# Shaping a nanobody against a DUF3791 domain-containing protein

Here is our target, a DUF3791 domain-containing protein: MSKKMKFFVYLLEKYAEWKNENAKNILEKWDKFLVTEKIFDMYEMYHIEAIENAFEDIELICAEKEALD

And here is the nanobody we start from: EVQLVESGGGLVQPGGSLRLSCAASGFTFSDDDMHWVRQAPGKGLEWIGRIDPGGSTDYAPSLKSLVTISRDNSKNTLYLQMNSLRAEDTATYYCVREAKKGNKVLGVHWGQGTTVTVSS

This is the structural model for those sequences.
């Protein structure tokens, strides 16, 4: 369904704005750290919650994966 | 290695038409949903539309009358036809792959983009 991809693009845009980072660099990290999978799996929750809840989950995943690197 | 290479961008006059292409490699192109997304200078990302493996399309309502997405699975190529171009259509246009296994999205792969400038 197109709505999950539309939400993903919106979330990526807002996260990139929040982090003041290039969206393409963020997407590469999200794919590598399985954040992309998480966002699509959590669509039913994330799209109706405050966007900051998704940001918090993303930050935790990225911190965990970077520590293991 | 997955690669998506957009082409066909350039300078066009208002009211004109342009067809963008995206050459895909490194994956089974015919299995995946493909999307177009654009970003105007200083603006956020805007989803344009998608096309499924069978050729069924879905578009952003504001763009539906202006764009057509098509694909040629034998050439691993995605297309975006744009008509009646306006200054607000000036943007970098990205080809986007929705990488799936079954019903699960595993990743989103993005090309480098091709730039369209509509002279005002």
């Amino acid at each position: 369904m197109s709505k999950k991809m539309k939400f993903f693009v919106y979330l990526l845009e807002k996260y990139a704005e929040w982090k003041n980072e290039n969206a393409k660099n963020i997407l590469e990290k999200w794919d590598k750290f399985l954040v992309t999978e998480k966002i699509f799996d959590m669509y039913e929750m994330y799209h109706i919650e405050a966007i900051e809840n998704a940001f918090e989950d993303i930050e935790l995943i990225c911190a965990e994966k970077e520590a293991l690197d | 290695e997955v690669q998506l290479v957009e082409s066909g961008g350039g300078l066009v006059q208002p009211g004109g038409s342009l067809r963008l292409s995206c050459a895909a490699s490194g994956f089974t192109f015919s299995d995946d949903d493909m999307h177009w997304v654009r970003q105007a200078p200083g603006k956020g990302l805007e989803w344009i539309g998608r096309i499924d493996p069978g050729g069924s399309t879905d578009y952003a309502p504001s763009l539906k009358s202006l764009v057509t997405i098509s694909r040629d699975n034998s050439k691993n190529t995605l297309y975006l036809q744009m008509n009646s171009l306006r200054a607000e259509d000036t943007a970098t246009y990205y080809c986007v792959r929705e990488a799936k296994k079954g019903n699960k999205v595993l990743g989103v792969h993005w090309g480098q983009g091709t730039t369209v400038t509509v002279s005002s």

The site is largely helical. Numbering sequentially along each chain, not by an antibody scheme, we find the binder's framework against target Val9, Leu12 and Leu27, its CDR1 at Met5 and its CDR2 at Ser2. CDR3 reaches across the target's Phe8 and Phe40 to the acidic Asp31, Glu37 and Asp41.

Every structure and outcome here comes from computer prediction, not from experiment. We compare each variant with the parent sequence, meaning the best design so far.

## Around the target's N-terminus

We begin with serine in place of Arg50 and isoleucine in place of Leu106, and the modelled interface improves. Serine keeps arginine's hydrogen bond to target Ser2, and binder Asp58 now settles against Ser2 too, perhaps because there is more room. Isoleucine rests on target Glu37, as leucine does. We cannot divide the credit, and both edits enter the parent sequence.

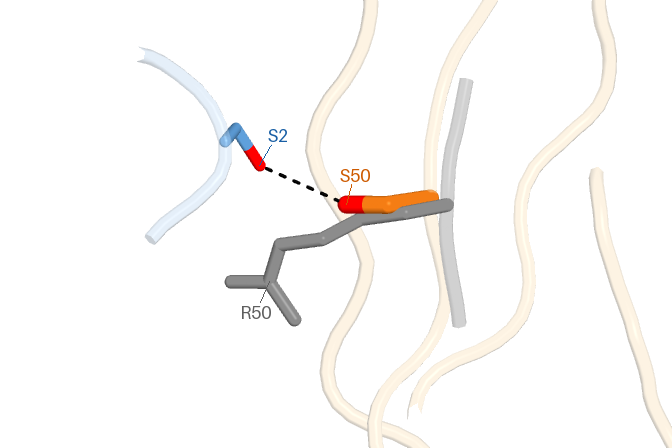
Serine in place of Arg50 beside target Ser2, with the old side chain gray, the new one orange and the target blue. Only one of the repeated predictions is pictured each time, with dashes for its possible hydrogen bonds; some don't hold up in repeat predictions, and the text doesn't count them.

Next come leucine in place of His35 and asparagine in place of Ile106, a variant predicted to bind much worse. Leucine touches target Met1 as well as Met5, and asparagine stays on Glu37. But binder Leu45 loses target Val9 and Glu13 while gaining Ala23, and Trp47 trades Ser2 for Met1, suggesting that the framework sits less favorably.

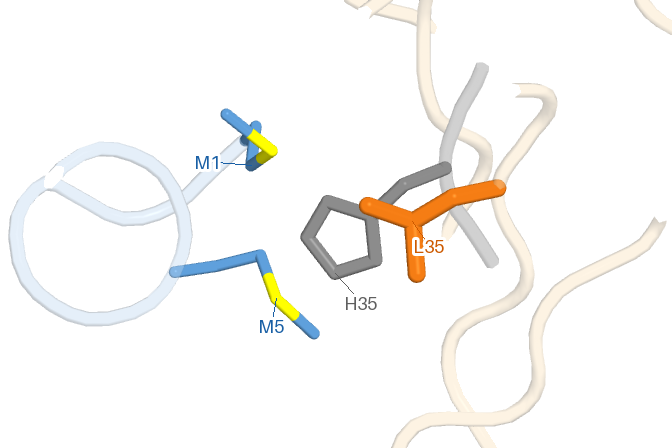
Leucine in place of His35, with target Met1 and Met5.

What about tyrosine in place of Ser50? It is expected to hurt. Tyrosine leans on target Ser2 without the hydrogen bond, and binder Asp58 no longer nestles there. The ring may be too bulky for this corner.

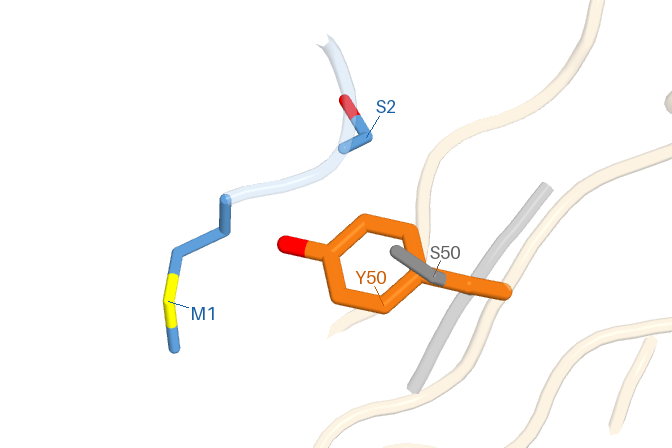
Tyrosine in place of Ser50, with target Met1 and Ser2.

## CDR3 along the target's Glu37 and Phe40

With arginine in place of Val105, the modelled interface deteriorates sharply. Arginine retains valine's contact with target Phe40 but brings a positive charge close to target Lys4, so repulsion is a plausible contributor.

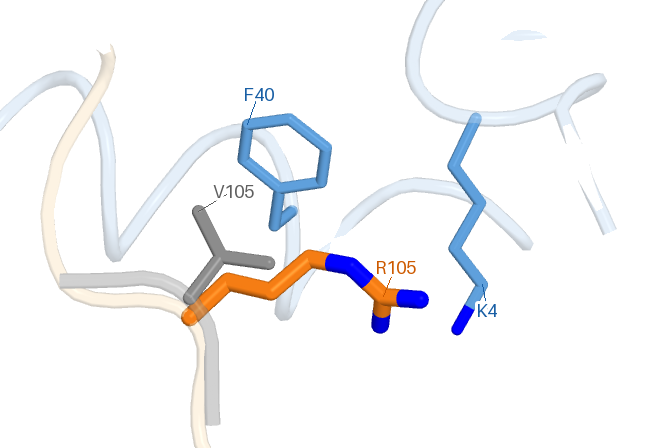
Arginine in place of Val105, with target Lys4 and Phe40.

Leucine in place of both Ile106 and Gly107 is expected to reduce affinity. Position 106 now only grazes target Glu37, and Leu107 engages Asp31 and Thr36 no more than glycine does. Next door, binder Val108 loses target Leu27 and its backbone hydrogen bond to Asp31, as though added bulk has nudged the loop away.

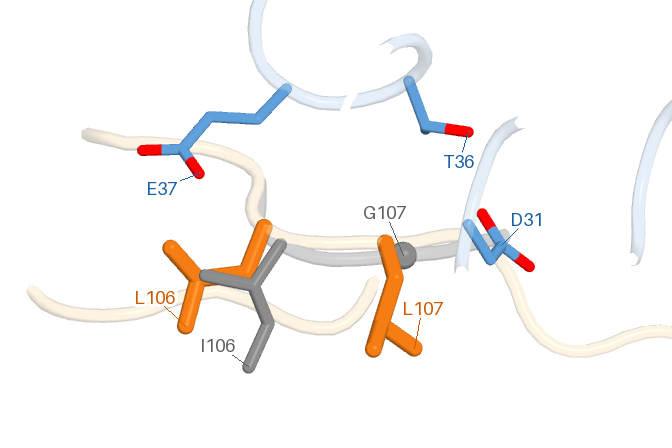
Leucine in place of Gly107 and Ile106, with target Asp31, Thr36 and Glu37.

Put lysine in place of Val105 and histidine in place of Ile106, and the nanobody is less likely to bind, by the model. The loop changes partners: position 105 leaves target Phe40 for Leu34, while 106 leaves Glu37 for Phe40. Binder Lys104 also loses Glu37 and its salt bridge to target Asp41, which may account for some of the cost.

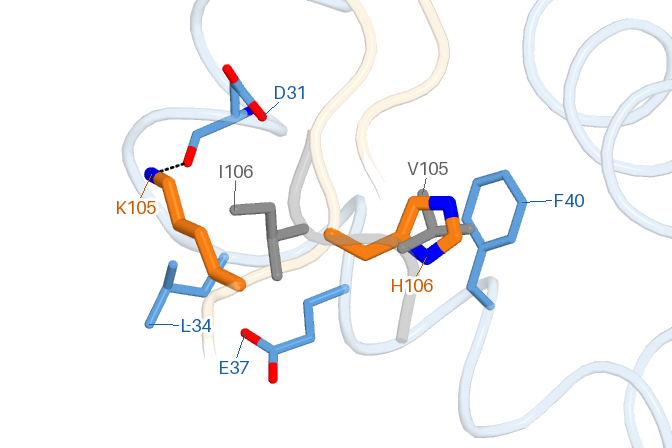
Lysine in place of Val105 and histidine in place of Ile106 near target Asp31, Leu34, Glu37 and Phe40, with the old binder overlaid on the new pose.

Now take glutamate in place of Val105. This variant is predicted to bind worse, although it keeps target Phe40 and adds a salt bridge to Lys4. The contacts alone don't explain that. Since either charge loses to valine, I infer that a compact, nonpolar side chain better suits the aromatic ring.

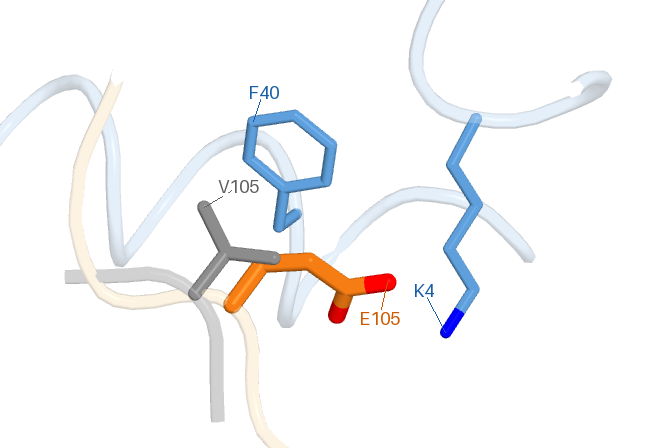
Glutamate in place of Val105, with target Lys4 and Phe40.

Glutamine in place of Val105, together with isoleucine in place of Val108, is expected to hurt a great deal. Glutamine stays on target Phe40. Isoleucine keeps Met5, Phe8, Thr36 and Phe40 but gives up Leu27 and the backbone hydrogen bond to Asp31. Polarity at 105, crowding at 108 or both could be responsible.

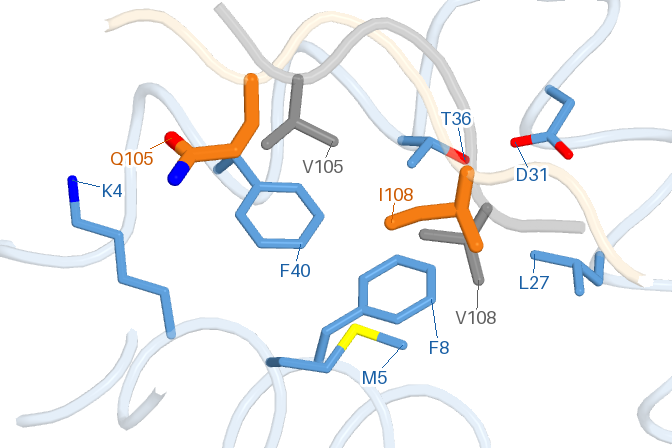
Isoleucine in place of Val108 and glutamine in place of Val105, with target residues including Met5, Phe8, Leu27, Asp31 and Phe40.

Arginine in place of Lys104 leaves predicted binding about the same. Both side chains lie along target Glu37 and pair with Asp41. Arginine adds a salt bridge to Glu37, but water competes for surface charges, so an extra pairing may be worth little. The parent sequence keeps lysine.

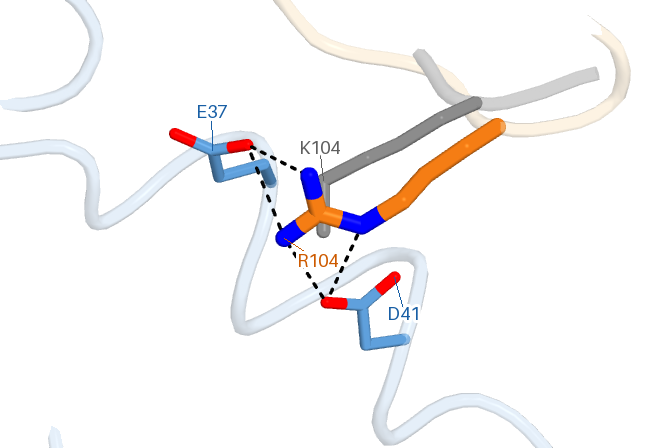
Arginine in place of Lys104, with target Glu37 and Asp41.

## The target's Met5 patch and its surroundings

With methionine in place of Glu98 and histidine in place of Ile106, the modelled interface deteriorates. Methionine reaches target Met1 and Phe40 as well as Met5, and histidine remains on Glu37. Yet binder Leu45, Lys104 and Val108 lose target Val9, Glu37 and Leu27, respectively. Those scattered losses may outweigh the local gain.

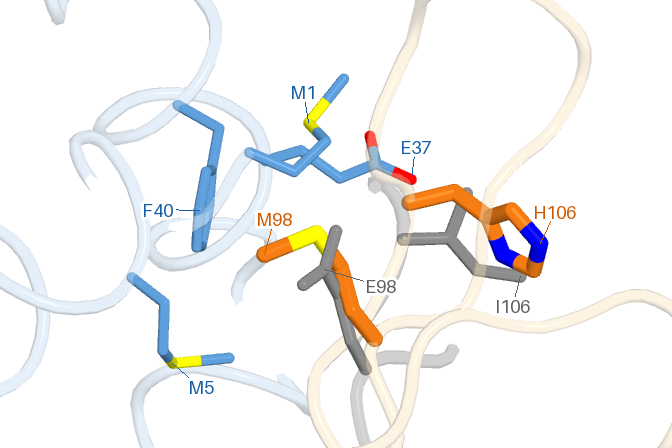
Methionine in place of Glu98 and histidine in place of Ile106, with target Met1, Met5, Glu37 and Phe40.

Threonine in place of Val108 is expected to enhance affinity, and it joins the parent sequence. Threonine has valine's branched shape, with a hydroxyl replacing a methyl. It holds target Met5, Phe8 and Phe40 but lets go of Leu27, Thr36 and the backbone bond to Asp31. Elsewhere, binder Val96 gains Met5, while Leu45 eases off target Glu13 and Ser50 loses its hydrogen bond to Ser2. These contacts give no clear reason for the gain.

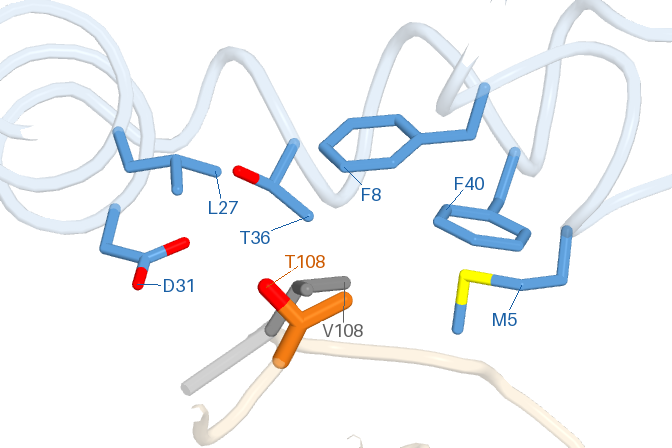
Threonine in place of Val108, with target Met5, Phe8, Leu27, Asp31, Thr36 and Phe40.

Then we have arginine in place of Ser50 and threonine in place of Ile106, which are predicted to bind worse. Arginine presses on target Ser2, which serine now only brushes, and position 106 stays marginal at Glu37. Binder Val96 loses target Met5. The result fits a preference for a small residue at 50, though it doesn't isolate that edit.

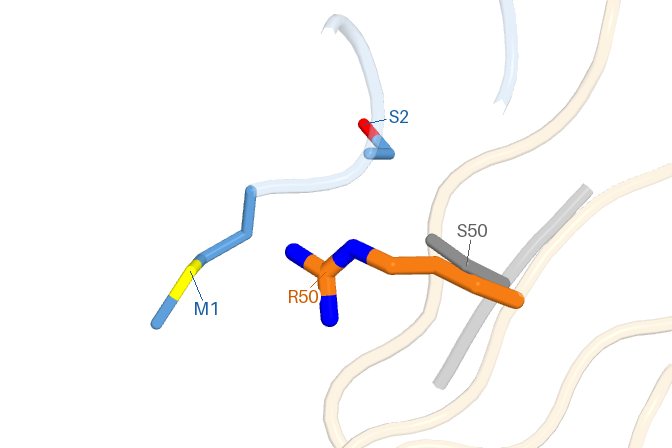
Arginine in place of Ser50, with target Met1 and Ser2.

Isoleucine in place of His35 and lysine in place of Val105 make the nanobody far less likely to bind, by the model. In the parent sequence, these positions meet target Met5 and Phe40, respectively. The variant cannot be placed reliably on the target, so we have no new contacts to interpret.

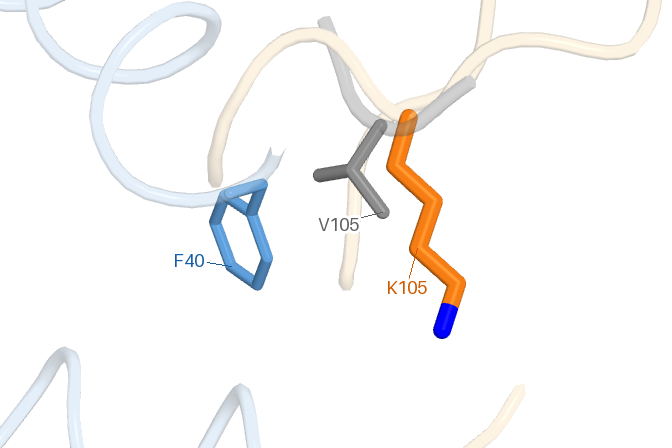
Lysine in place of Val105, with target Phe40.

## From the target's Asp31 across to Met1

Consider serine in place of Gly107. It is expected to help, and we carry it forward. Where glycine only skims target Asp31 and Thr36, serine forms a hydrogen bond to Asp31, plausibly anchoring the loop without leucine's bulk. Nearby, binder Ile106 takes over from Lys104 in resting against target Glu37.

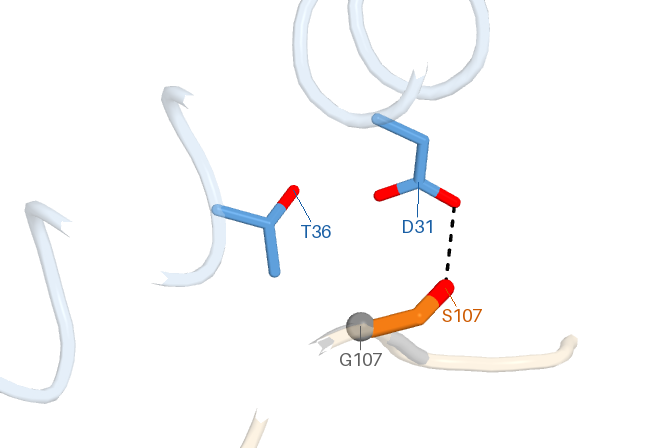
Serine in place of Gly107, with target Asp31 and Thr36.

Methionine in place of Thr108 is expected to reduce affinity greatly. It meets the same target residues, Met5, Phe8 and Phe40, but binder Glu98 loses Met5 and Ser107 loses its bond to Asp31. The longer side chain probably displaces its neighbors.

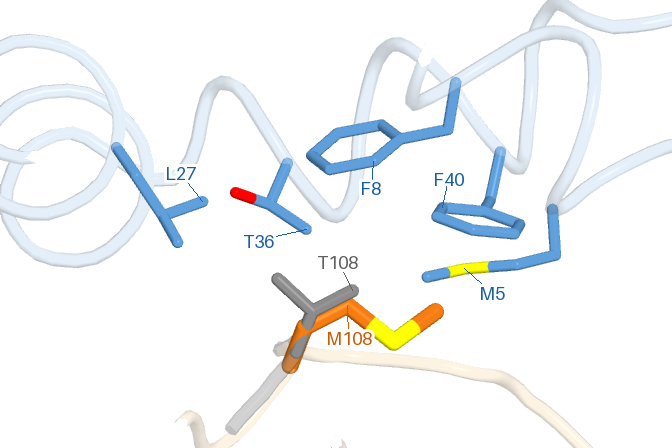
Methionine in place of Thr108, with target Met5, Phe8, Leu27, Thr36 and Phe40.

A variant with threonine in place of Pro53 and aspartate in place of Glu98 is predicted to bind better, and becomes the parent sequence. Neither residue at 53 makes lasting contact with the target, while the shorter acid at 98 moves from target Met5 to Met1. Binder Trp47 gains Met5, Ser50 closes on Ser2, and Lys104 takes Glu37 back from Ile106. Either edit could drive this resettling.

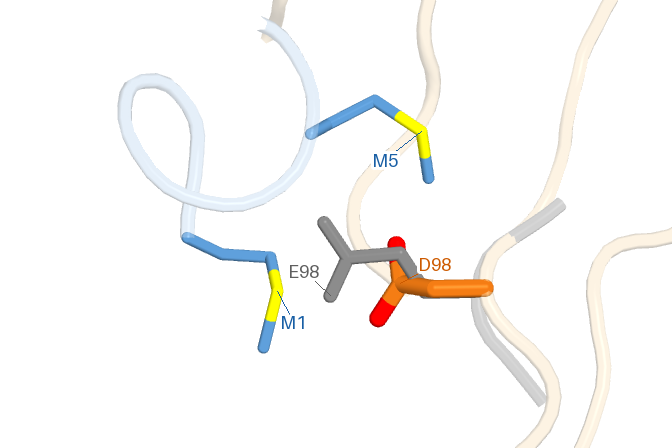
Aspartate in place of Glu98, with target Met1 and Met5.

With threonine in place of Asp33 and serine in place of Thr108, the modelled interface deteriorates severely. Position 33 loses target Met1, and serine scarcely reaches Met5 and Phe8 and no longer meets Phe40. Binder Trp47 also comes off Met5, and Ser50 and Asp58 loosen around Ser2. A salt bridge from Lys104 to target Glu37 and a contact from Trp110 to Val9 do not compensate. Losing the methyl at 108 may matter, but so may losing Asp33.

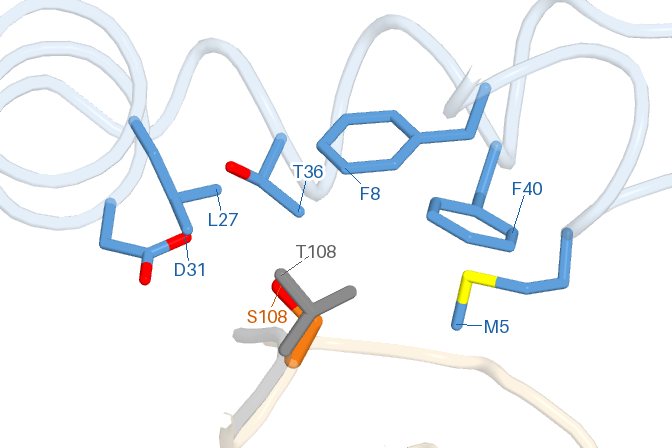
Serine in place of Thr108, with target Met5, Phe8, Leu27, Asp31, Thr36 and Phe40.

## The interface as a whole

The best design carries Ser50, Thr53, Asp98, Ile106, Ser107 and Thr108. Its modelled interface is confident, and it is predicted to bind far better than the starting nanobody.

Here is its sequence: EVQLVESGGGLVQPGGSLRLSCAASGFTFSDDDMHWVRQAPGKGLEWIGSIDTGGSTDYAPSLKSLVTISRDNSKNTLYLQMNSLRAEDTATYYCVRDAKKGNKVISTHWGQGTTVTVSS

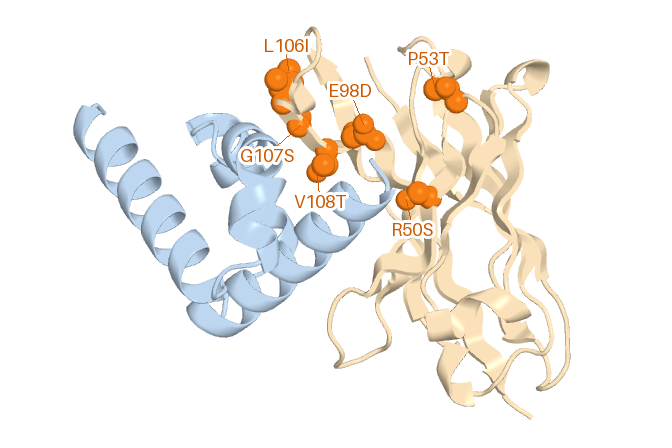
The final complex, with the target pale blue, the binder pale orange and side chains that differ from the start as orange spheres.

So what does this target want? The predictions favor a hydrophobic framework face, with binder Val37, Leu45, Trp47 and Trp110 covering target Met5, Val9, Leu12 and Leu27, although no variant edits those positions. In CDR3, they favor compact, branched threonine at 108 against Met5, Phe8 and Phe40, and nonpolar valine at 105 against Phe40. The target's acids are met by a small hydrogen-bonding serine at 107, beside Asp31, and by lysine or arginine at 104, beside Asp41.

Near the target's N-terminus, the predictions favor a small residue at binder position 50. Asp33, His35, Thr53 and Asp98 are supported only by paired edits, as is Ile106. The clearest things to avoid, by the model, are charge at 105 and bulk at 50 or 108, and possibly bulk at 107. More generally, an extra contact at the edited position often brings no predicted benefit, so look at what happens to its neighbors too.